Client: My target is a lipoate-protein ligase from a candidate-phylum bacterium, or possibly one domain of it: MQRAIYKVPDGKLIKILLEEEGGSISSIQITGDFFIYPEENIEQLEHALRGCTREEKALTERLEKFQHESPTEFFGLDIPSLVHTILLAQ

My starting binder is a nanobody: QVQLVESGGGLVQPGGSLRLSCVASGFTISDSTMNWFRQAPGKEREFVAGVGWLDGSTYYADSVKGRFTVSRDDAKNTVYLQMNSLKPEDTGVYYCKRRNQETRESLWGQGTQVTVSS

Co-folded model of the target and the binder:
Amino acid sequence: MQRAIYKVPDGKLIKILLEEEGGSISSIQITGDFFIYPEENIEQLEHALRGCTREEKALTERLEKFQHESPTEFFGLDIPSLVHTILLAQ
Amino acid sequence: QVQLVESGGGLVQPGGSLRLSCVASGFTISDSTMNWFRQAPGKEREFVAGVGWLDGSTYYADSVKGRFTVSRDDAKNTVYLQMNSLKPEDTGVYYCKRRNQETRESLWGQGTQVTVSS
């Protein structure tokens, strides 16, 4: 279980718990005092990250694809800050 | 029993102000993100404003930014929505919502009517 906590500049706190299998995310939980809408999209976003390698380009492309397919409003975080937090996890 | 009860709604002229309250009972709000939503007749419920539990940071829908202020008083187990410079478009039923981010559980209040009309 790898963990990260990151305070987004001018944003909110992001907390991540993740596990890797074979160099790819096998599970991830994203919590904190940010808000997203629709709220249930956080679970779909977590699911969309399974199988992604922990590299900036791969994570960004996966999250941008998710955003295109399941439009989500982010309050207190954005795709770059979420990618940054995932890469901090250890 | 667990509930959220909103109050403070009413009829107000455009440009006026109202202050809504949301009192929680059966649980404490200290570990929960607290949000306000609204629903106009014939429309889908939309997000208005919210306040986080960890550092108390606030966030707002673009349509209300600069006019509405959300706050929390955990000692009174209460969330407030100060609404200034009200417009007819702000008319609707306002709901308080609690979401526990660890458990992903949500609880809705029953709502309070806000009507902005001449």

Where do they meet?

Consultant: The target offers an acidic helical face (E39, E40, E43 and E46, around the hydrophobic I42), an aromatic patch (F35, Y37, F75), and a region comprising K12 and the stretch from Q29 to F34. The nanobody's CDR3 covers the helical face, its framework F37 and F47 meet the aromatic patch, and its CDR2 lies by target K12 and D33. Numbering is sequential along each chain, with no antibody scheme. Structures and binding changes alike come from a model's assessment of each variant's interface, not from measurement. Each mutant is compared with the template, the best design so far.

Client: In CDR3, R104 forms a salt bridge with target E46, packs on I42 and hydrogen-bonds to the I30 backbone. Does R104H improve binding?

Consultant: No, predicted binding stays about the same. Histidine hydrogen-bonds to target E46 and rests against E43, which may compensate for the lost arginine contacts.

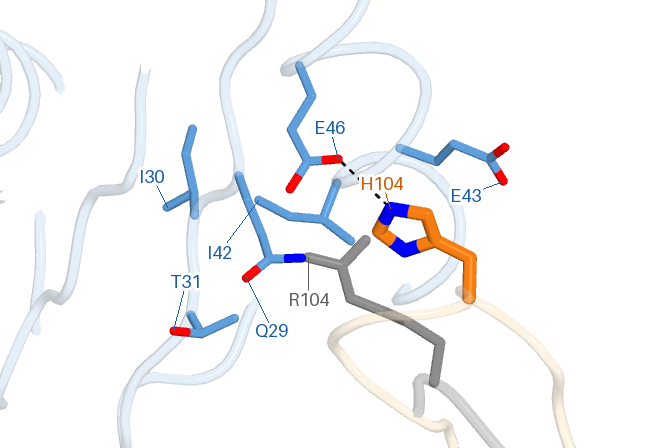
R104H near target I30, I42, E43 and E46, with the old side chain gray, the new one orange and target residues blue. The close-ups each come from a single predicted structure, whose polar contacts are dashed; a bond that most other predictions lack is treated as absent in the text.

Client: Y59 in CDR2 lies against target K12, F35 and F75. How does Y59F fare?

Consultant: About equally, in the prediction. Phenylalanine keeps those partners, suggesting that the ring matters more than the hydroxyl.

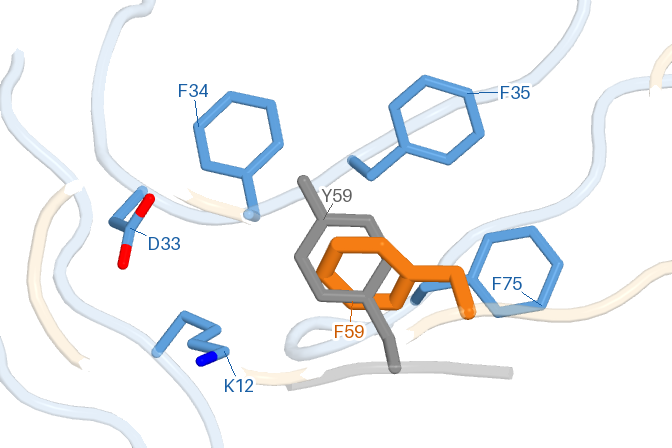
Y59F beside target K12, F35 and F75.

Client: D55 in CDR2 sits near target D33, another negative charge. Is D55H stronger or weaker?

Consultant: Neither; predicted binding is about equal. Histidine touches target D33 and hydrogen-bonds to it through the backbone, but binder Q101 loses its bond to the target G32 backbone. Removing the like charge apparently brings no net gain.

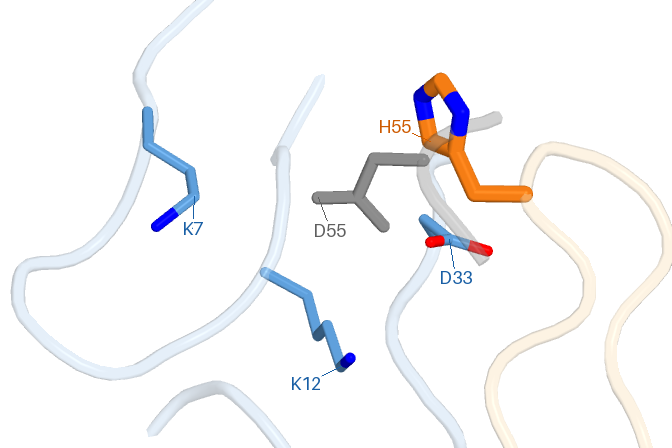
D55H with target K7, K12 and D33.

Client: R99 in CDR3 forms a salt bridge with target E39, and R104 reaches I30, I42 and E46. Is my colleague right that R99F/R104K binds more poorly?

Consultant: No, it is predicted to bind far more strongly, and becomes the template. F99 spreads over target E39, E40 and I42, while K104 retains the E46 salt bridge and lies along I42 and E43. The ring plausibly covers I42 and the glutamates' nonpolar stems, though this pair cannot apportion the credit.

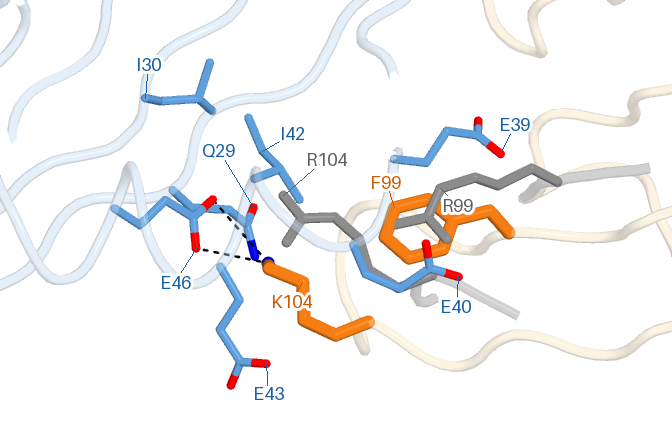
R99F/R104K facing target E39, E40, I42, E43 and E46.

Client: F99 now rests on target E39, E40 and I42. Does F99Y raise binding?

Consultant: No, predicted binding falls. Tyrosine touches the same residues, while some CDR2 contacts shift. Its hydroxyl may be costly to bury without a good partner.

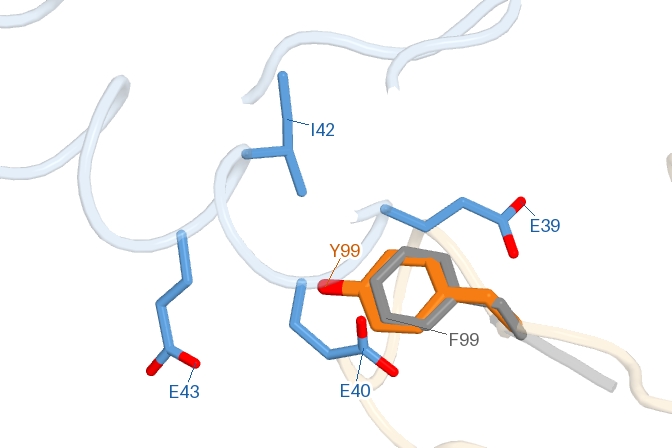
F99Y near target E39, E40, I42 and E43.

Client: S106 in CDR3 only grazes target E40. How does S106T compare?

Consultant: It fares better in the prediction and joins the template. Threonine hydrogen-bonds to target E40, perhaps because its extra methyl group holds the hydroxyl in a useful orientation.

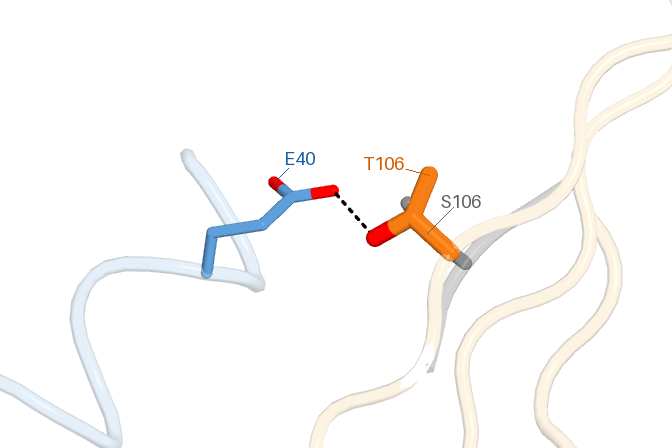
S106T beside target E40.

Client: S57 in CDR2 touches target K12 and hydrogen-bonds to it. Stronger or weaker with S57I?

Consultant: Weaker, by prediction. Isoleucine still touches target K12 but cannot make that bond, and binder L54 and D55 lose packing on target G32 and D33. The branched side chain may crowd the loop.

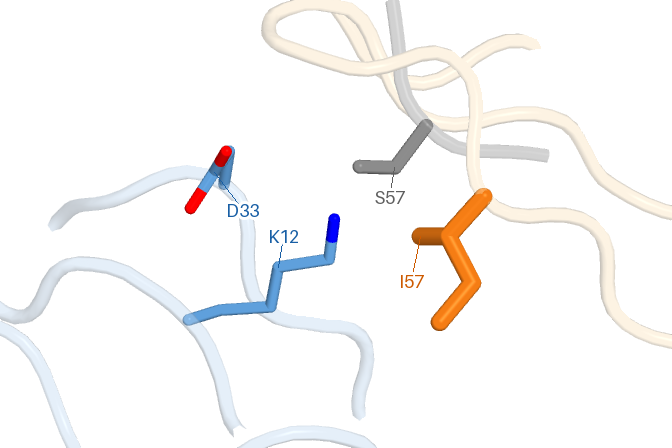
S57I near target K12 and D33.

Client: L54 in CDR2 leans on target G32 and D33. My colleague expects L54Y to bind more poorly. Do you agree?

Consultant: No, predicted binding is comparable. Tyrosine keeps contact with target D33 but leaves G32, and neighboring contacts rearrange. The larger ring seems to be accommodated without adding anything.

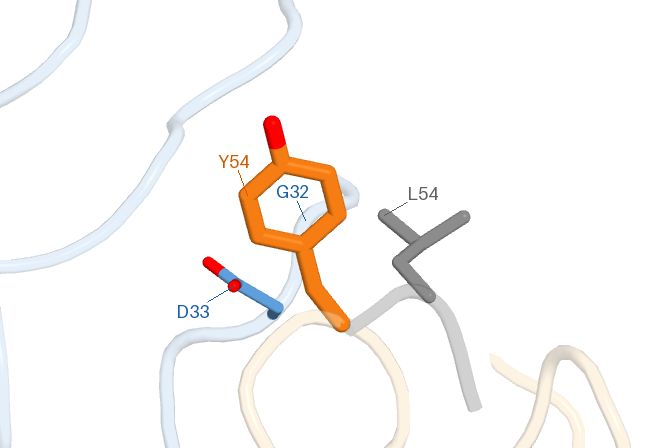
L54Y beside target G32 and D33.

Client: T106 hydrogen-bonds to target E40. Does T106R bind better?

Consultant: No, it is predicted to bind far worse. Arginine packs on target E40 and forms a salt bridge, so the contacts don't explain the drop. A compact side chain may simply fit better here.

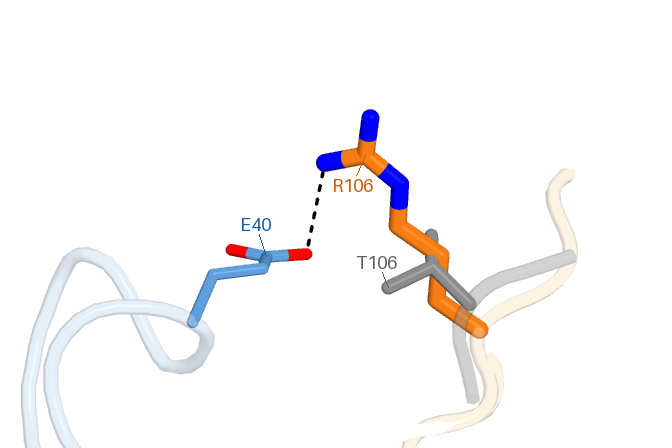
T106R beside target E40.

Client: S57 bonds to target K12, and F99 covers E39, E40 and I42. How does S57G/F99Y fare?

Consultant: Far worse, in the prediction. G57 makes a backbone hydrogen bond to target D33 in place of the K12 contact, and Y99 keeps the ring's partners. F99Y is unfavorable alone and probably contributes, but glycine's share is unclear from this mutant.

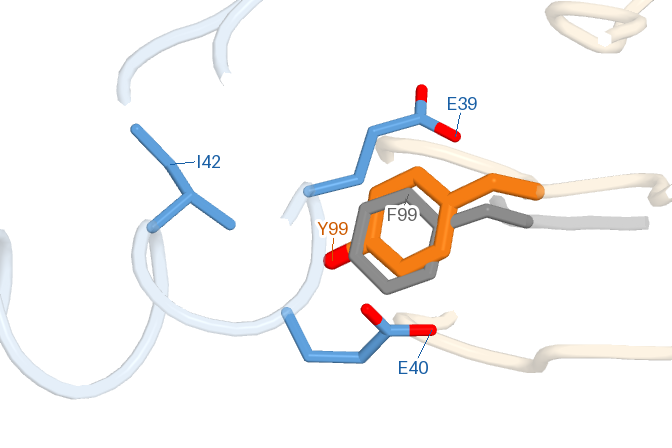
F99Y with target E39, E40 and I42.

Client: Q101 in CDR3 touches target T31 and hydrogen-bonds to the G32 backbone, while S57 holds K12. Is S57R/Q101W stronger or weaker?

Consultant: Much weaker as modelled, with no reliable placement on the target, so there are no contacts to interpret. Arginine could repel target K12, and tryptophan could be too bulky beside G32. Either or both may be responsible.

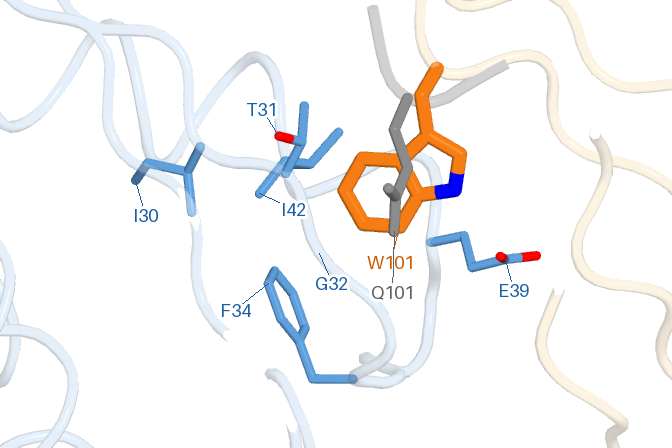
Q101W near target I30, T31, G32 and F34.

Client: Would S57T, again replacing the serine bonded to target K12, bind more poorly, as my colleague thinks?

Consultant: Yes, the prediction agrees with your colleague. Threonine touches target K12 but misses the hydrogen bond despite having a hydroxyl. Like isoleucine, it branches close to the backbone, which may be awkward here.

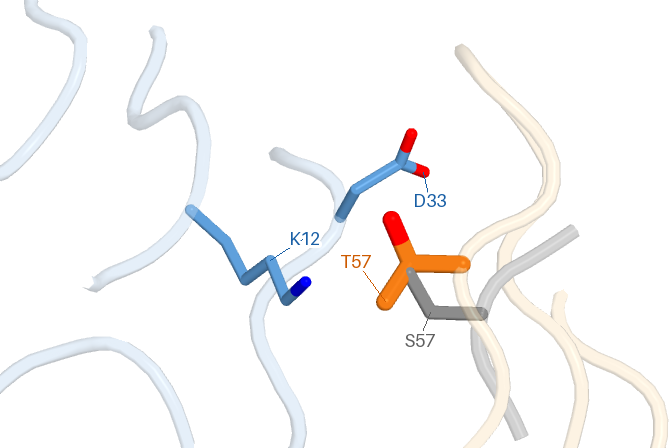
S57T near target K12 and D33.

Client: D55 touches target D33, and F99 lies over E39, E40 and I42. Does D55L/F99E improve binding?

Consultant: No, predicted binding is far worse, and the model finds no dependable arrangement of the complex. Replacing the ring with a negative charge beside target E39 and E40 is the likelier cause, although neither substitution is tested alone.

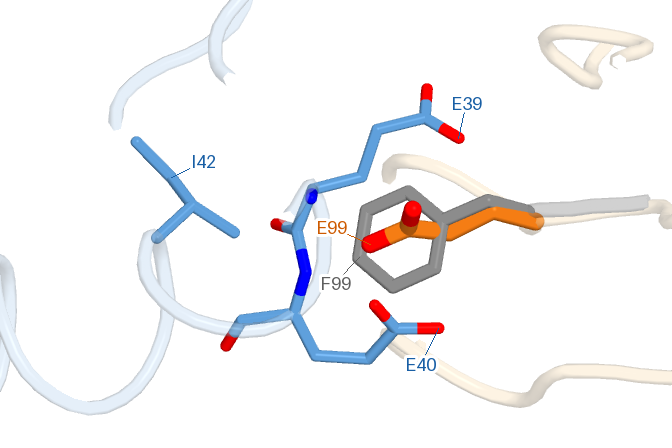
F99E near target E39, E40 and I42, with the mutant laid onto the template's pose.

Client: How does D55P fare, given that the aspartate sits against target D33?

Consultant: About equally, by prediction. Proline makes no consistent target contact, while binder W53 settles against target G32 and D33. As with histidine, the result suggests that the aspartate is dispensable.

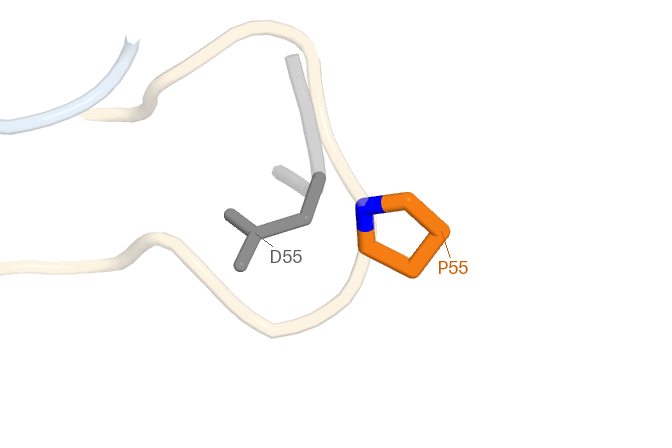
D55P, with the old binder laid onto the new pose and no target residue close enough to draw.

Client: S57G alone removes the side chain bonded to target K12. Stronger or weaker?

Consultant: Neither; it is predicted to be about equal. Glycine's backbone hydrogen-bonds to target D33, and binder L54 reaches target L13. The K12 bond therefore looks replaceable when the residue stays small. This also points to tyrosine as the main liability in S57G/F99Y, though the two may interact.

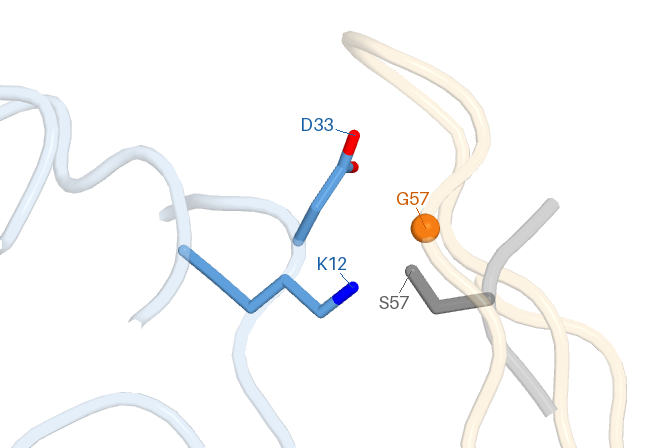
S57G near target K12 and D33.

Client: W53 in CDR2 just brushes target G32, while K104 lies on I42 and E43 and pairs with E46. Is my colleague right that W53H/K104R binds more poorly?

Consultant: Yes, far more poorly in the prediction. H53 has no persistent target contact, and R104 keeps all the lysine's partners, so the contacts explain little. Tryptophan might support the loop's shape, or lysine might fit better alongside F99; the pair cannot distinguish these.

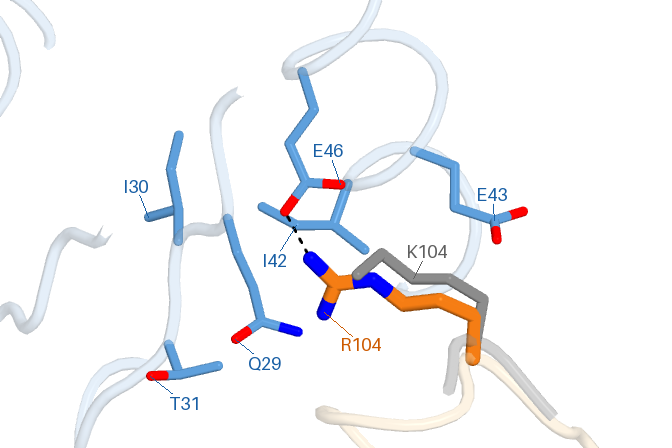
K104R with target I42, E43 and E46.

Client: T33 in CDR1 hydrogen-bonds to target E39. Does T33I bind better?

Consultant: Yes, predicted binding goes up, and this becomes the template. Isoleucine gives up the bond and packs on target F35, while several CDR2 contacts rearrange. Covering that aromatic ring is probably worth more than a polar bond that competes with water.

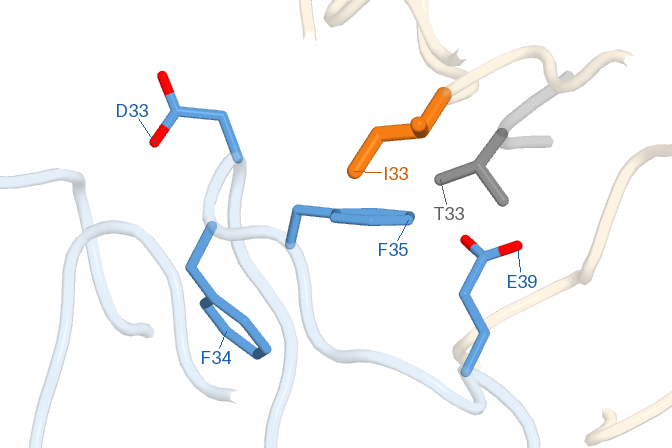
T33I near target F35 and E39.

Client: Y59 now rests on target F35 and F75. How does Y59W compare?

Consultant: It fares about equally in the prediction. Tryptophan meets the same target rings. With phenylalanine also tolerated, this position seems to accept aromatic side chains of different sizes.

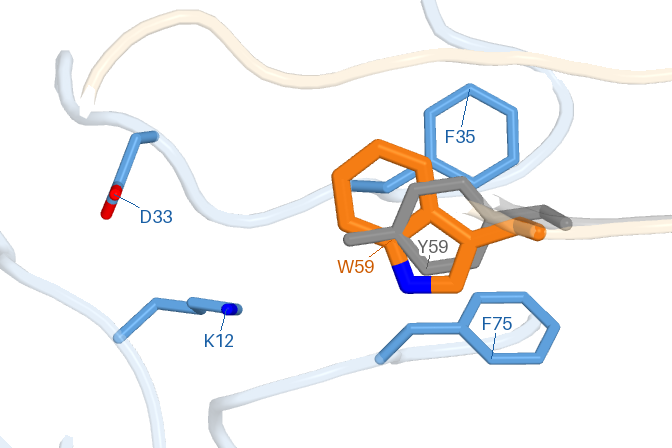
Y59W beside target F35 and F75.

Client: S57 bonds to target K12, and F99 packs on E39, E40 and I42. Is S57G/F99R stronger or weaker?

Consultant: Much weaker, as predicted by the model. G57 only skims target K12 and D33. R99 touches E39 but leaves E40 and I42, and binder K104 also loses target I42. Since S57G alone is neutral on the previous template, losing the ring and its cover of I42 is the likely cause.

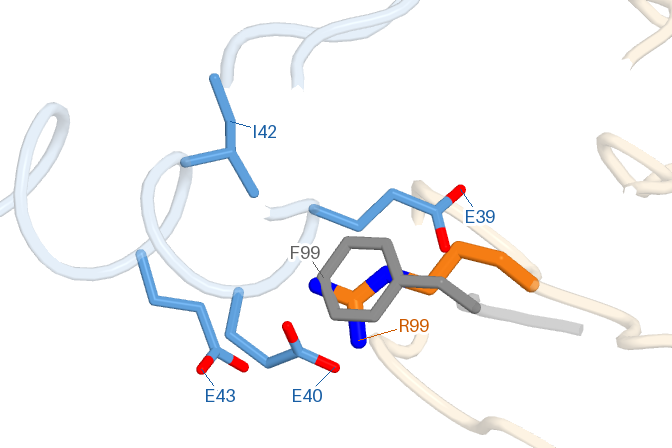
F99R facing target E39, E40, I42 and E43.

Client: Which design is best overall?

Consultant: The one carrying T33I/R99F/R104K/S106T. It is predicted to bind far better than the starting nanobody, with a confidently modelled interface.

Its sequence is: QVQLVESGGGLVQPGGSLRLSCVASGFTISDSIMNWFRQAPGKEREFVAGVGWLDGSTYYADSVKGRFTVSRDDAKNTVYLQMNSLKPEDTGVYYCKRFNQETKETLWGQGTQVTVSS

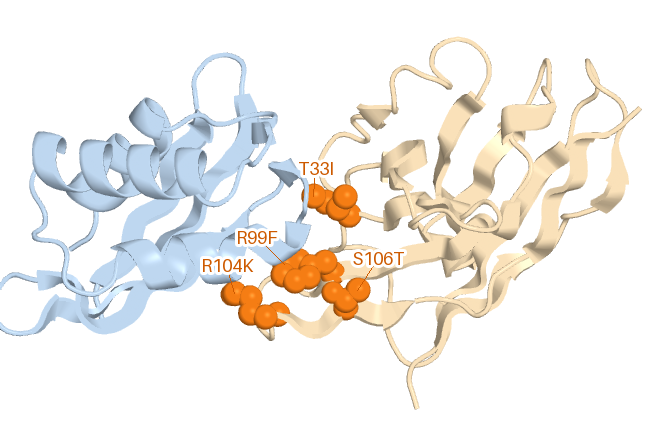
The final complex, with the target pale blue, the binder pale orange and side chains that differ from the start as orange spheres.

Client: So what does this target want from a binder?

Consultant: On the helical face, the predictions favor a nonpolar ring flanked by polar partners. Binder F99 covers target E39, E40 and I42. K97 pairs with target E39 and E40, K104 pairs with E46, and the compact T106 hydrogen-bonds to E40. Lysine's own advantage at 104 remains unresolved.

On the aromatic patch, they favor hydrophobic cover: isoleucine at binder position 33 against target F35, and an aromatic residue at 59 against F35 and F75. Framework F37 and F47 complete that cover, though neither is varied.

Near target K12 and D33, they favor serine or glycine at binder position 57, while 54 and 55 are more forgiving. W53 and Q101 are prudent to keep, since each is replaced only within a pair predicted to bind far worse.

They disfavor isoleucine or threonine at 57, arginine at 106, and tyrosine or, judging from paired substitutions, a charged residue at 99. Even on this acidic surface, an extra positive charge does not guarantee better predicted binding.